# Designing a nanobody against a DUF167 domain-containing protein

The target is a DUF167 domain-containing protein from Candidatus Woesearchaeota archaeon.

Target sequence: MIKVRAKPNSSENSIHFDSENDIYIVKVKAVPDKNKANDAIIKLLSKHFGKKCKIKSGLTSKDKLIEFIEQ

Starting nanobody, numbered sequentially rather than by an antibody scheme: QVQLVESGGGLVQAGGSLRLSCAASGSLSEFNIVGWYRQAPGKQREVVATSTDVNIARYADSVKGRFTISRDNDKNTVDLQMNNLKPEDTADYYCRASRFFLDRAALKYWGQGTQVTVSS

In silico complex, binder last:
Amino acid sequence: MIKVRAKPNSSENSIHFDSENDIYIVKVKAVPDKNKANDAIIKLLSKHFGKKCKIKSGLTSKDKLIEFIEQ
Amino acid sequence: QVQLVESGGGLVQAGGSLRLSCAASGSLSEFNIVGWYRQAPGKQREVVATSTDVNIARYADSVKGRFTISRDNDKNTVDLQMNNLKPEDTADYYCRASRFFLDRAALKYWGQGTQVTVSS
């Protein structure tokens, strides 16, 4: 499980690890509509880690707990 | 309170190997991320390797292919195997563990560090 700070409506899709707080800062171009932003976040994280993932909690929050699905 | 204690540091020649070990006084299975960090003189502390609670490992680009992180929740240890060491790997190495919550501050623990010196 990881913690993510989401930044929708960004100029780029990117992931940065904040080593001070052990969180991933996730910028997505998708608008802040929760379904579109959440889908973009999950897609970007899954590509970055090479594993499927889901939002465990924080579906409507910019702070999210992300759980990895076994594979 | 969990305490993290590093061991295995020392002086090694370039091209050599060291294995660092981090022993936790409590259960490592309660932490979402564990990892190894390092700080060279005059530089900021940087992440070296992390492992999630499902053993997804991530590495800094400078150590990929040379370093391997191993998390053993049964032994409460986090090890860092360091192969093909280079002088730029010289640093204080720190173990770290974090437990996340959505709506409150994370629990974060640091070890006291172990020194690695790689001579040319």

Every structure and binding outcome here is a prediction from a modeled interface, not a measurement.

1. The first candidate puts arginine in place of Phe100 in the binder's CDR3, and it comes out far behind the starting design in the prediction. Phe100 rests against the target's Ile2, Lys3 and Asp22, whereas the arginine variant cannot be placed reliably on the target. Losing a nonpolar surface and adding a positive charge beside Lys3 may both hurt. The starting design remains the template, the best design so far, on which each new candidate is built.

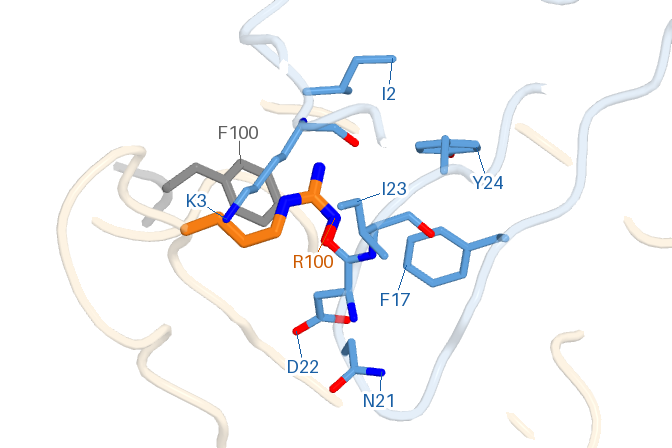
Arginine (orange) in place of Phe100 (gray), with target residues including Ile2, Lys3 and Asp22 in blue. The close-ups each come from a single predicted structure, whose polar contacts are dashed; some don't hold up in repeat predictions, and the text doesn't count them.

2. With tyrosine in place of Val54 in CDR2 and histidine in place of Phe101 in CDR3, the binder falls far behind in the prediction. In the template, Val54 touches the target's Phe68, and the backbone of Phe101 hydrogen-bonds to the target's Lys3. The candidate yields no dependable complex. Tyrosine may be too bulky beside Phe68, but either replacement could be responsible.

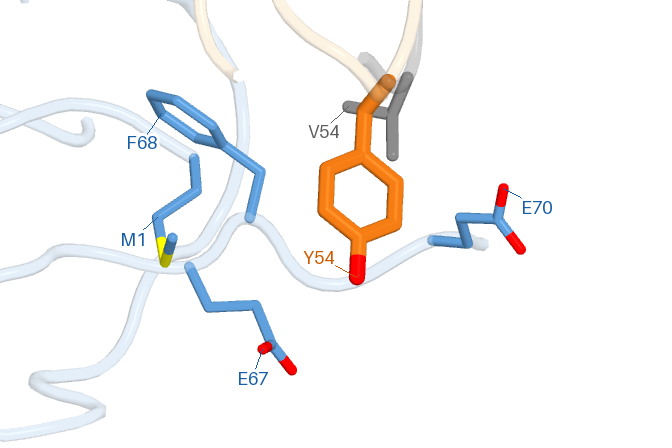
Tyrosine in place of Val54, near the target's Met1, Glu67, Phe68 and Glu70.

3. Next come threonine in place of Asn32 in CDR1 and glutamate in place of Ile56 in CDR2. The prediction puts this pair far behind. Asn32 only grazes the target's Met1, while Ile56 lies against its Lys51 and Phe68. Burying a carboxylate beside that ring is a plausible cost, though the new arrangement is uncertain and the two effects cannot be separated.

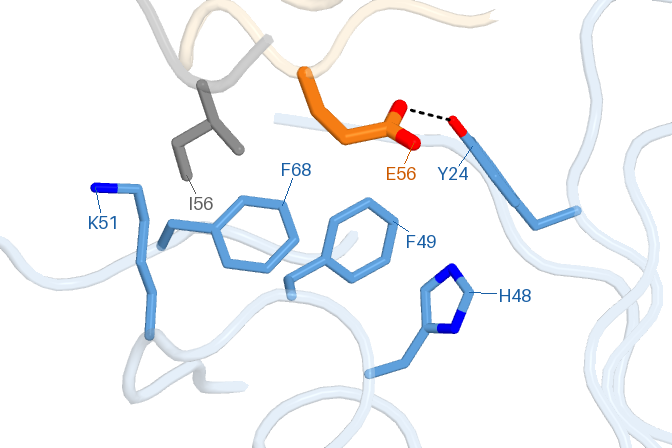
Glutamate in place of Ile56, with the target's Phe49, Lys51 and Phe68.

4. Phenylalanine in place of Arg96 and leucine in place of Phe101, both in CDR3, leave the candidate far behind in the prediction. Arg96 forms a salt bridge with the target's Asp22 and a hydrogen bond to the backbone of its Glu20. A phenyl ring can make neither, which may be why no convincing complex emerges, although the leucine could contribute.

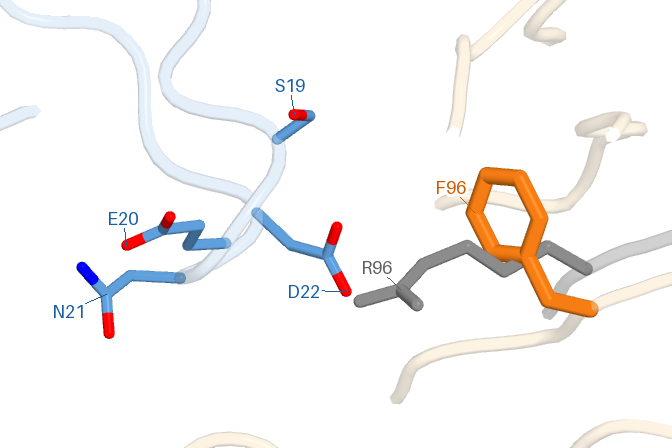
Phenylalanine in place of Arg96, beside the target's Ser19, Glu20, Asn21 and Asp22.

5. Glycine in place of Ser98 in CDR3 comes out far behind in the prediction. The serine sits against the target's Asp22 and hydrogen-bonds to it, and with glycine the binder's placement becomes uncertain. The missing hydroxyl is a likely cause, perhaps along with a more flexible backbone.

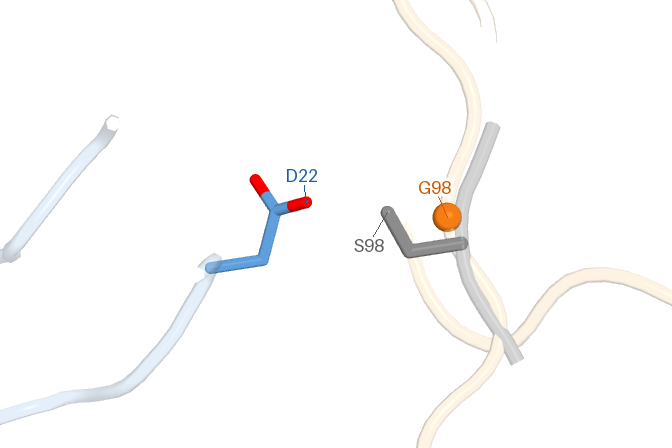
Glycine in place of Ser98, next to the target's Asp22.

6. With valine in place of Phe100 in CDR3, the candidate comes out far ahead in the prediction. Valine keeps the contact with the target's Lys3 but gives up those with Ile2 and Asp22. Elsewhere, the binder's Ile33 reaches the target's Phe17, Arg96 hydrogen-bonds to the backbone of the target's Ser19, and the Leu102 backbone bonds to Lys3. The binder's Tyr37 and Lys108 lose hydrogen bonds to the target's Asp22 and Asn21, respectively, and Arg96 fits less snugly against Asp22. The smaller nonpolar side chain seems to let CDR3 settle better along the target. This candidate becomes the template.

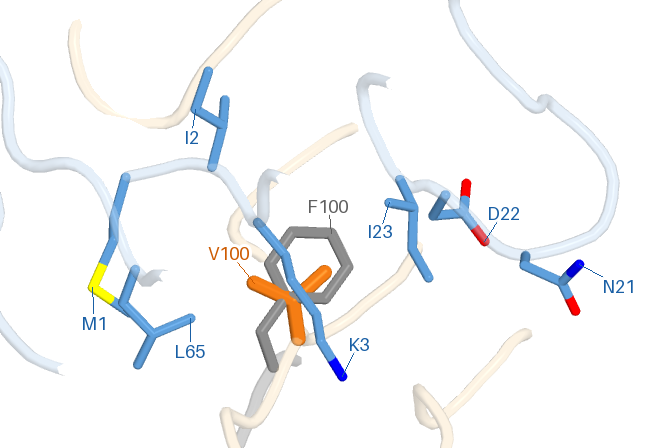
Valine in place of Phe100, with target residues including Ile2, Lys3, Asp22 and Leu65.

7. Phenylalanine in place of Ile56 in CDR2 lands behind the new template in the prediction. Here isoleucine nestles among the target's Phe49, Lys51 and Phe68, whereas the ring lies against His48 and Phe49. The binder's Arg58 loses its packing with those two residues and its bond to the His48 backbone, touching the target's Phe17 instead. The ring appears to displace a useful neighbor, and a new contact between the binder's Val54 and Lys51 does not make up for it.

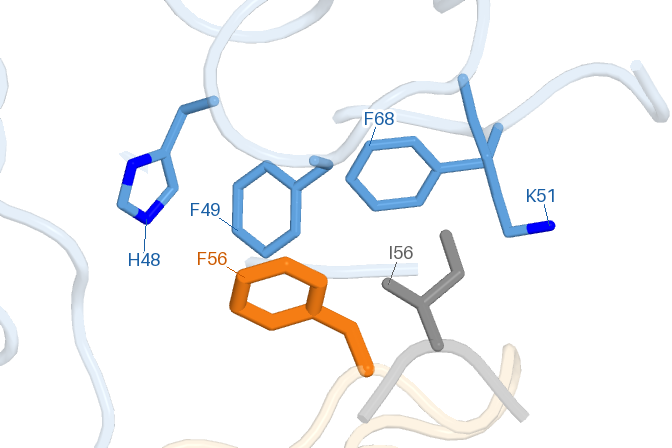
Phenylalanine in place of Ile56, among the target's His48, Phe49, Lys51 and Phe68.

8. This candidate carries serine in place of Asp53 in CDR2 and threonine in place of Arg96 in CDR3, and it comes out behind in the prediction. Ser53 loses the aspartate's hydrogen bond to the backbone of the target's Met1. Thr96 makes no lasting contact, giving up the bonds to the target's Ser19, Glu20 and Asp22. The binder's Lys108 leaves Glu20 to bond with the Ser19 backbone and form a salt bridge with Asp22, which may cushion the loss.

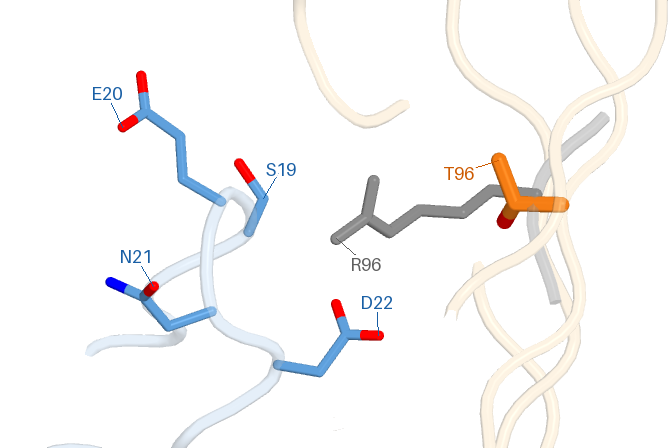
Threonine in place of Arg96, with the target's Ser19 through Asp22.

9. Aspartate in place of Arg96, on its own, drops the binder far behind in the prediction. No trustworthy arrangement is found, but the chemistry suggests a reason. A negative charge now faces the target's Asp22, and it cannot donate hydrogen bonds to the backbone of Ser19 and Glu20 as arginine does.

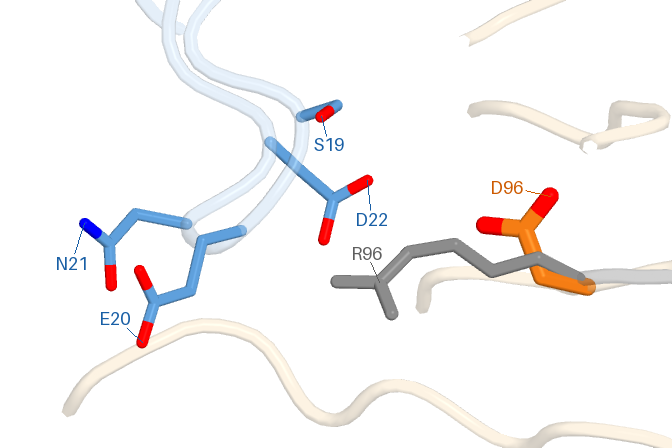
Aspartate in place of Arg96, with the variant laid onto the template's pose beside the target's Ser19 through Asp22.

10. Arginine in place of Phe101 and valine in place of Ala106, both in CDR3, come out behind in the prediction. Position 101 keeps its backbone hydrogen bond to the target's Lys3, and Val106, like alanine, only brushes the surface around Asn21 and Asp22. The binder's Tyr37 regains its bond to Asp22 and Val100 reaches the target's Met1 and Leu65, while Ile33 loses the target's Phe17. These mixed shifts do not clearly explain the result.

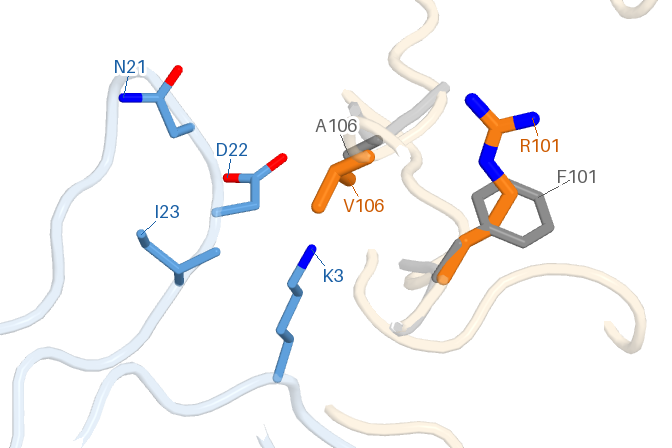
Arginine in place of Phe101 and valine in place of Ala106, with the target's Lys3, Asn21, Asp22 and Ile23.

11. Serine in place of Asn32 in CDR1 is paired with arginine in place of Ile56 in CDR2. In the prediction, the pair finishes far behind. Ser32 has only a faint contact with the target's Met1, which Asn32 rests against in this template. Arg56 still touches the target's Phe49 and Lys51, but it loses Phe68 and brings its positive charge close to that of Lys51. Repulsion is a likely contributor, though the serine may share the blame.

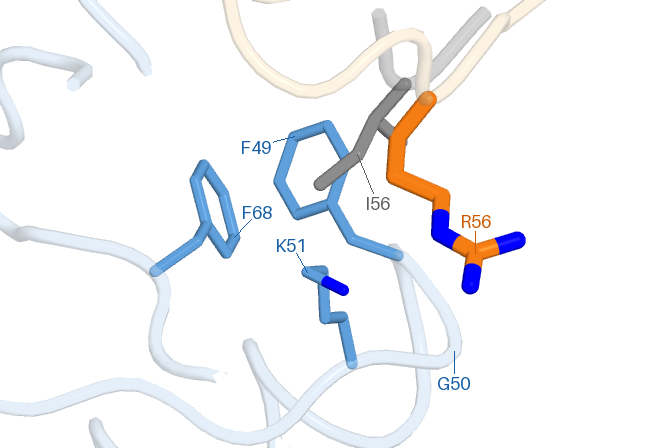
Arginine in place of Ile56, near the target's Phe49, Gly50, Lys51 and Phe68.

12. With proline in place of Asn32 in CDR1 and histidine in place of Arg58 in CDR2, the candidate is far behind in the prediction. Proline preserves the contact with the target's Met1. Arg58 hydrogen-bonds to the target's His48 and lies against His48 and Phe49, whereas the shorter histidine merely skims the target's Tyr24. The binder's Arg96 also loses its bond to the target's Glu20 backbone. These losses seem to outweigh some new packing elsewhere, although proline could also distort CDR1.

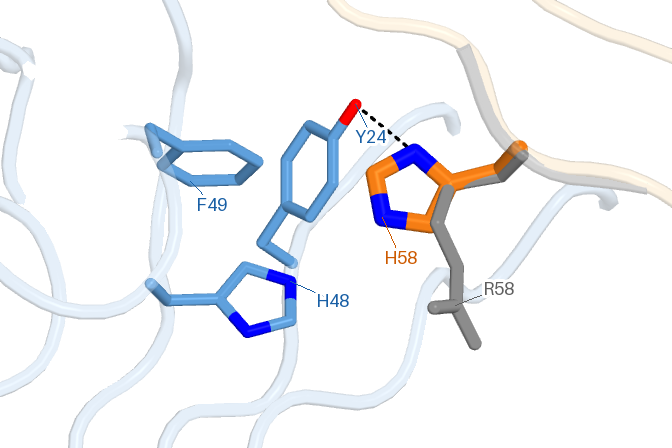
Histidine in place of Arg58, with the template laid onto the new pose beside the target's Tyr24, His48 and Phe49.

13. Serine in place of Arg104 and leucine in place of Lys108, both in CDR3, put the binder behind in the prediction. Position 104 keeps its backbone hydrogen bond to the target's Lys3, but leucine loses the lysine's bond to the backbone of the target's Glu20. That loss may matter, as may removing positive charge near an acidic stretch of the target.

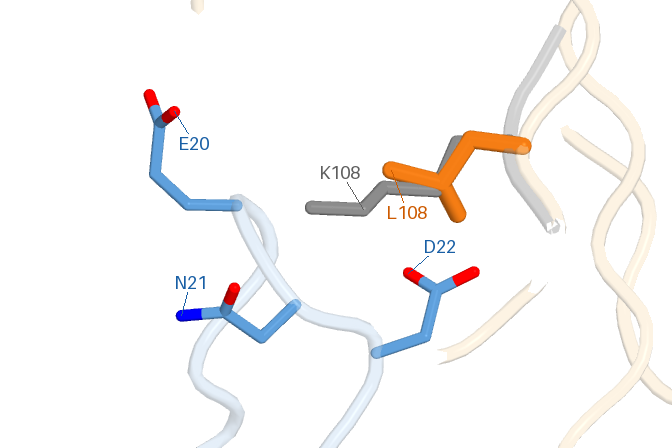
Leucine in place of Lys108, beside the target's Glu20, Asn21 and Asp22.

14. Aspartate in place of Asn32 in CDR1 comes out about level in the prediction. It keeps the contact with the target's Met1 and adds a hydrogen bond to that residue's backbone. The bond may only repay the cost of drawing a charged group away from water. The template keeps Asn32.

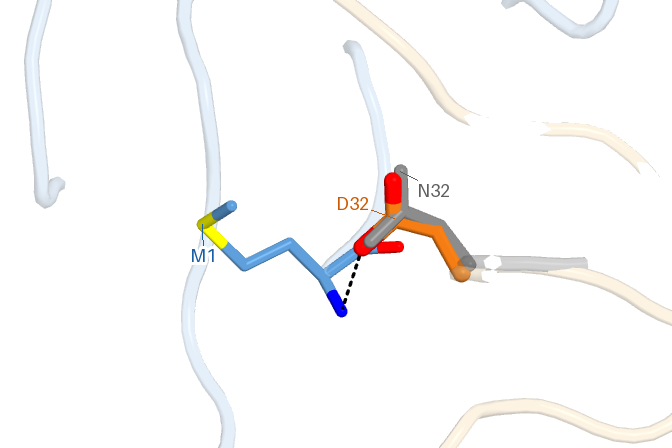
Aspartate in place of Asn32, next to the target's Met1.

15. A candidate with tryptophan in place of Phe101 and isoleucine in place of Arg104, both in CDR3, falls behind in the prediction. Trp101 retains its backbone hydrogen bond to the target's Lys3, but position 104 loses its own, and the binder's Leu102 slips off the target's Gly58. This suggests a change in the loop's shape, which either replacement could cause.

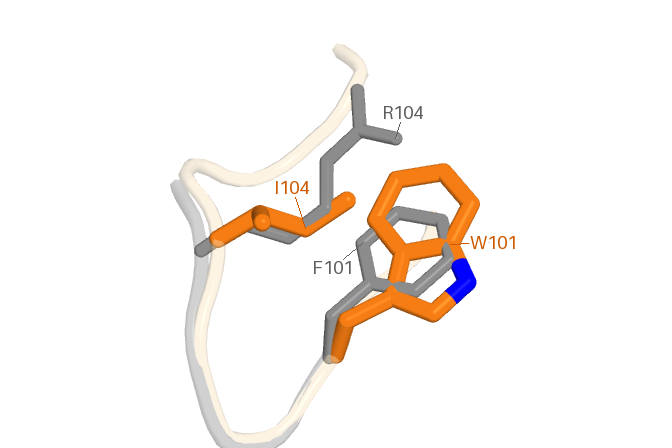
Tryptophan in place of Phe101 and isoleucine in place of Arg104, with no target residue near enough to be drawn.

16. Proline in place of Thr52 and glutamate in place of Arg58, both in CDR2, come out ahead in the prediction. Thr52 hardly reaches the target, whereas proline sits against its Phe49. Glu58 gives up arginine's bond to the target's His48 backbone, but it hydrogen-bonds to the side chains of His48 and Tyr24 and lies against Tyr24 and Phe49. The binder's Asp53 trades its bond to the target's Met1 for a salt bridge with Lys51, and takes over from Val54 in touching the target's Phe68. The binder's Ile33 also gains the target's Asp22. CDR2 appears to find a better fit, though neither replacement can be credited alone. Both enter the template.

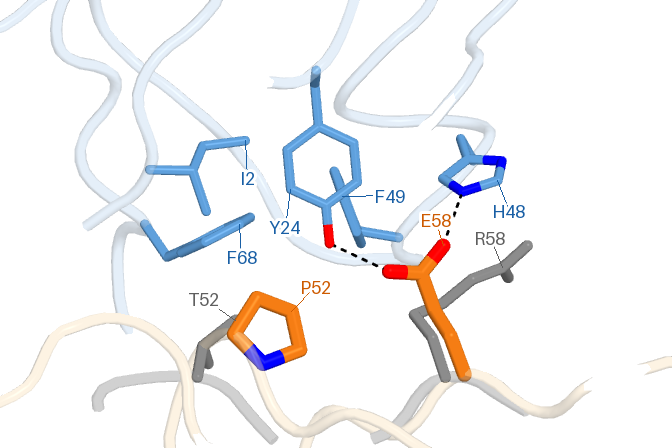
Glutamate in place of Arg58 and proline in place of Thr52, with the target's Ile2, Tyr24, His48, Phe49 and Phe68.

17. With phenylalanine in place of Glu58 in CDR2, the candidate comes out behind in the prediction. The ring rests against the target's His48 and Phe49, but the hydrogen bonds to Tyr24 and His48 disappear, as does the contact between the binder's Ile33 and the target's Asp22. Aromatic as this patch is, its polar groups seem better served by a hydrogen-bonding partner.

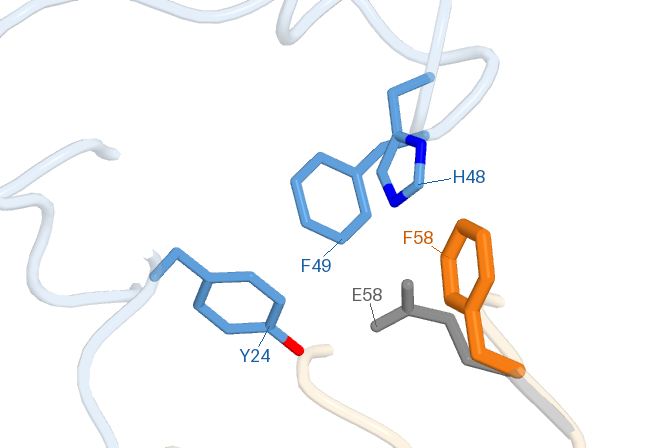
Phenylalanine in place of Glu58, facing the target's Tyr24, His48 and Phe49.

The best design overall is candidate 16, which comes out far ahead of the start in the prediction and has a confidently modeled interface. It carries proline in place of Thr52, glutamate in place of Arg58 and valine in place of Phe100.

Final sequence: QVQLVESGGGLVQAGGSLRLSCAASGSLSEFNIVGWYRQAPGKQREVVATSPDVNIAEYADSVKGRFTISRDNDKNTVDLQMNNLKPEDTADYYCRASRVFLDRAALKYWGQGTQVTVSS

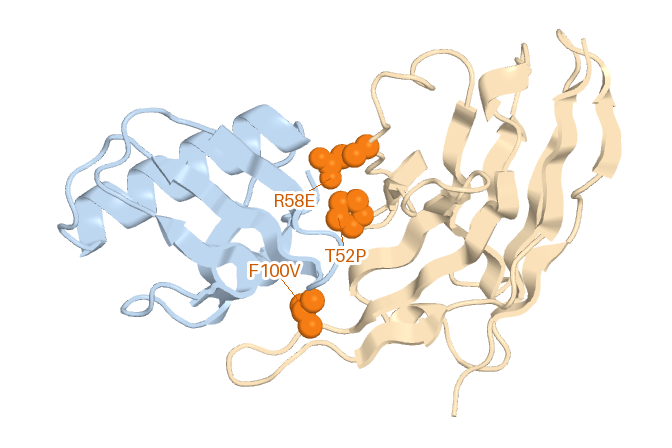
The final complex, with the target in pale blue, the binder in pale orange and the side chains that differ from the start as orange spheres.

Against the target's acidic stretch from Ser19 to Asp22, the predictions favor positive charge and hydrogen-bond donors. That means arginine at binder position 96, serine at 98 and probably lysine at 108. At 100 they favor compact, nonpolar valine over phenylalanine or arginine. The neighboring CDR3 backbone bonds to the target's Lys3, while Leu102 covers the target's surface around Ser57 and Leu65. Phe101 is prudent to keep, although it is only ever replaced alongside another residue.

Against the target's Tyr24, His48, Phe49, Lys51 and Phe68, the predictions favor aliphatic isoleucine at binder position 56 and a side chain at 58 that can reach and hydrogen-bond to His48. Glutamate there, together with Pro52, does best, with the binder's Asp53 pairing with Lys51. The things to avoid are a ring and probably a charge at 56, a ring that forfeits the hydrogen bonds at 58, an acid at 96, glycine at 98 and arginine at 100.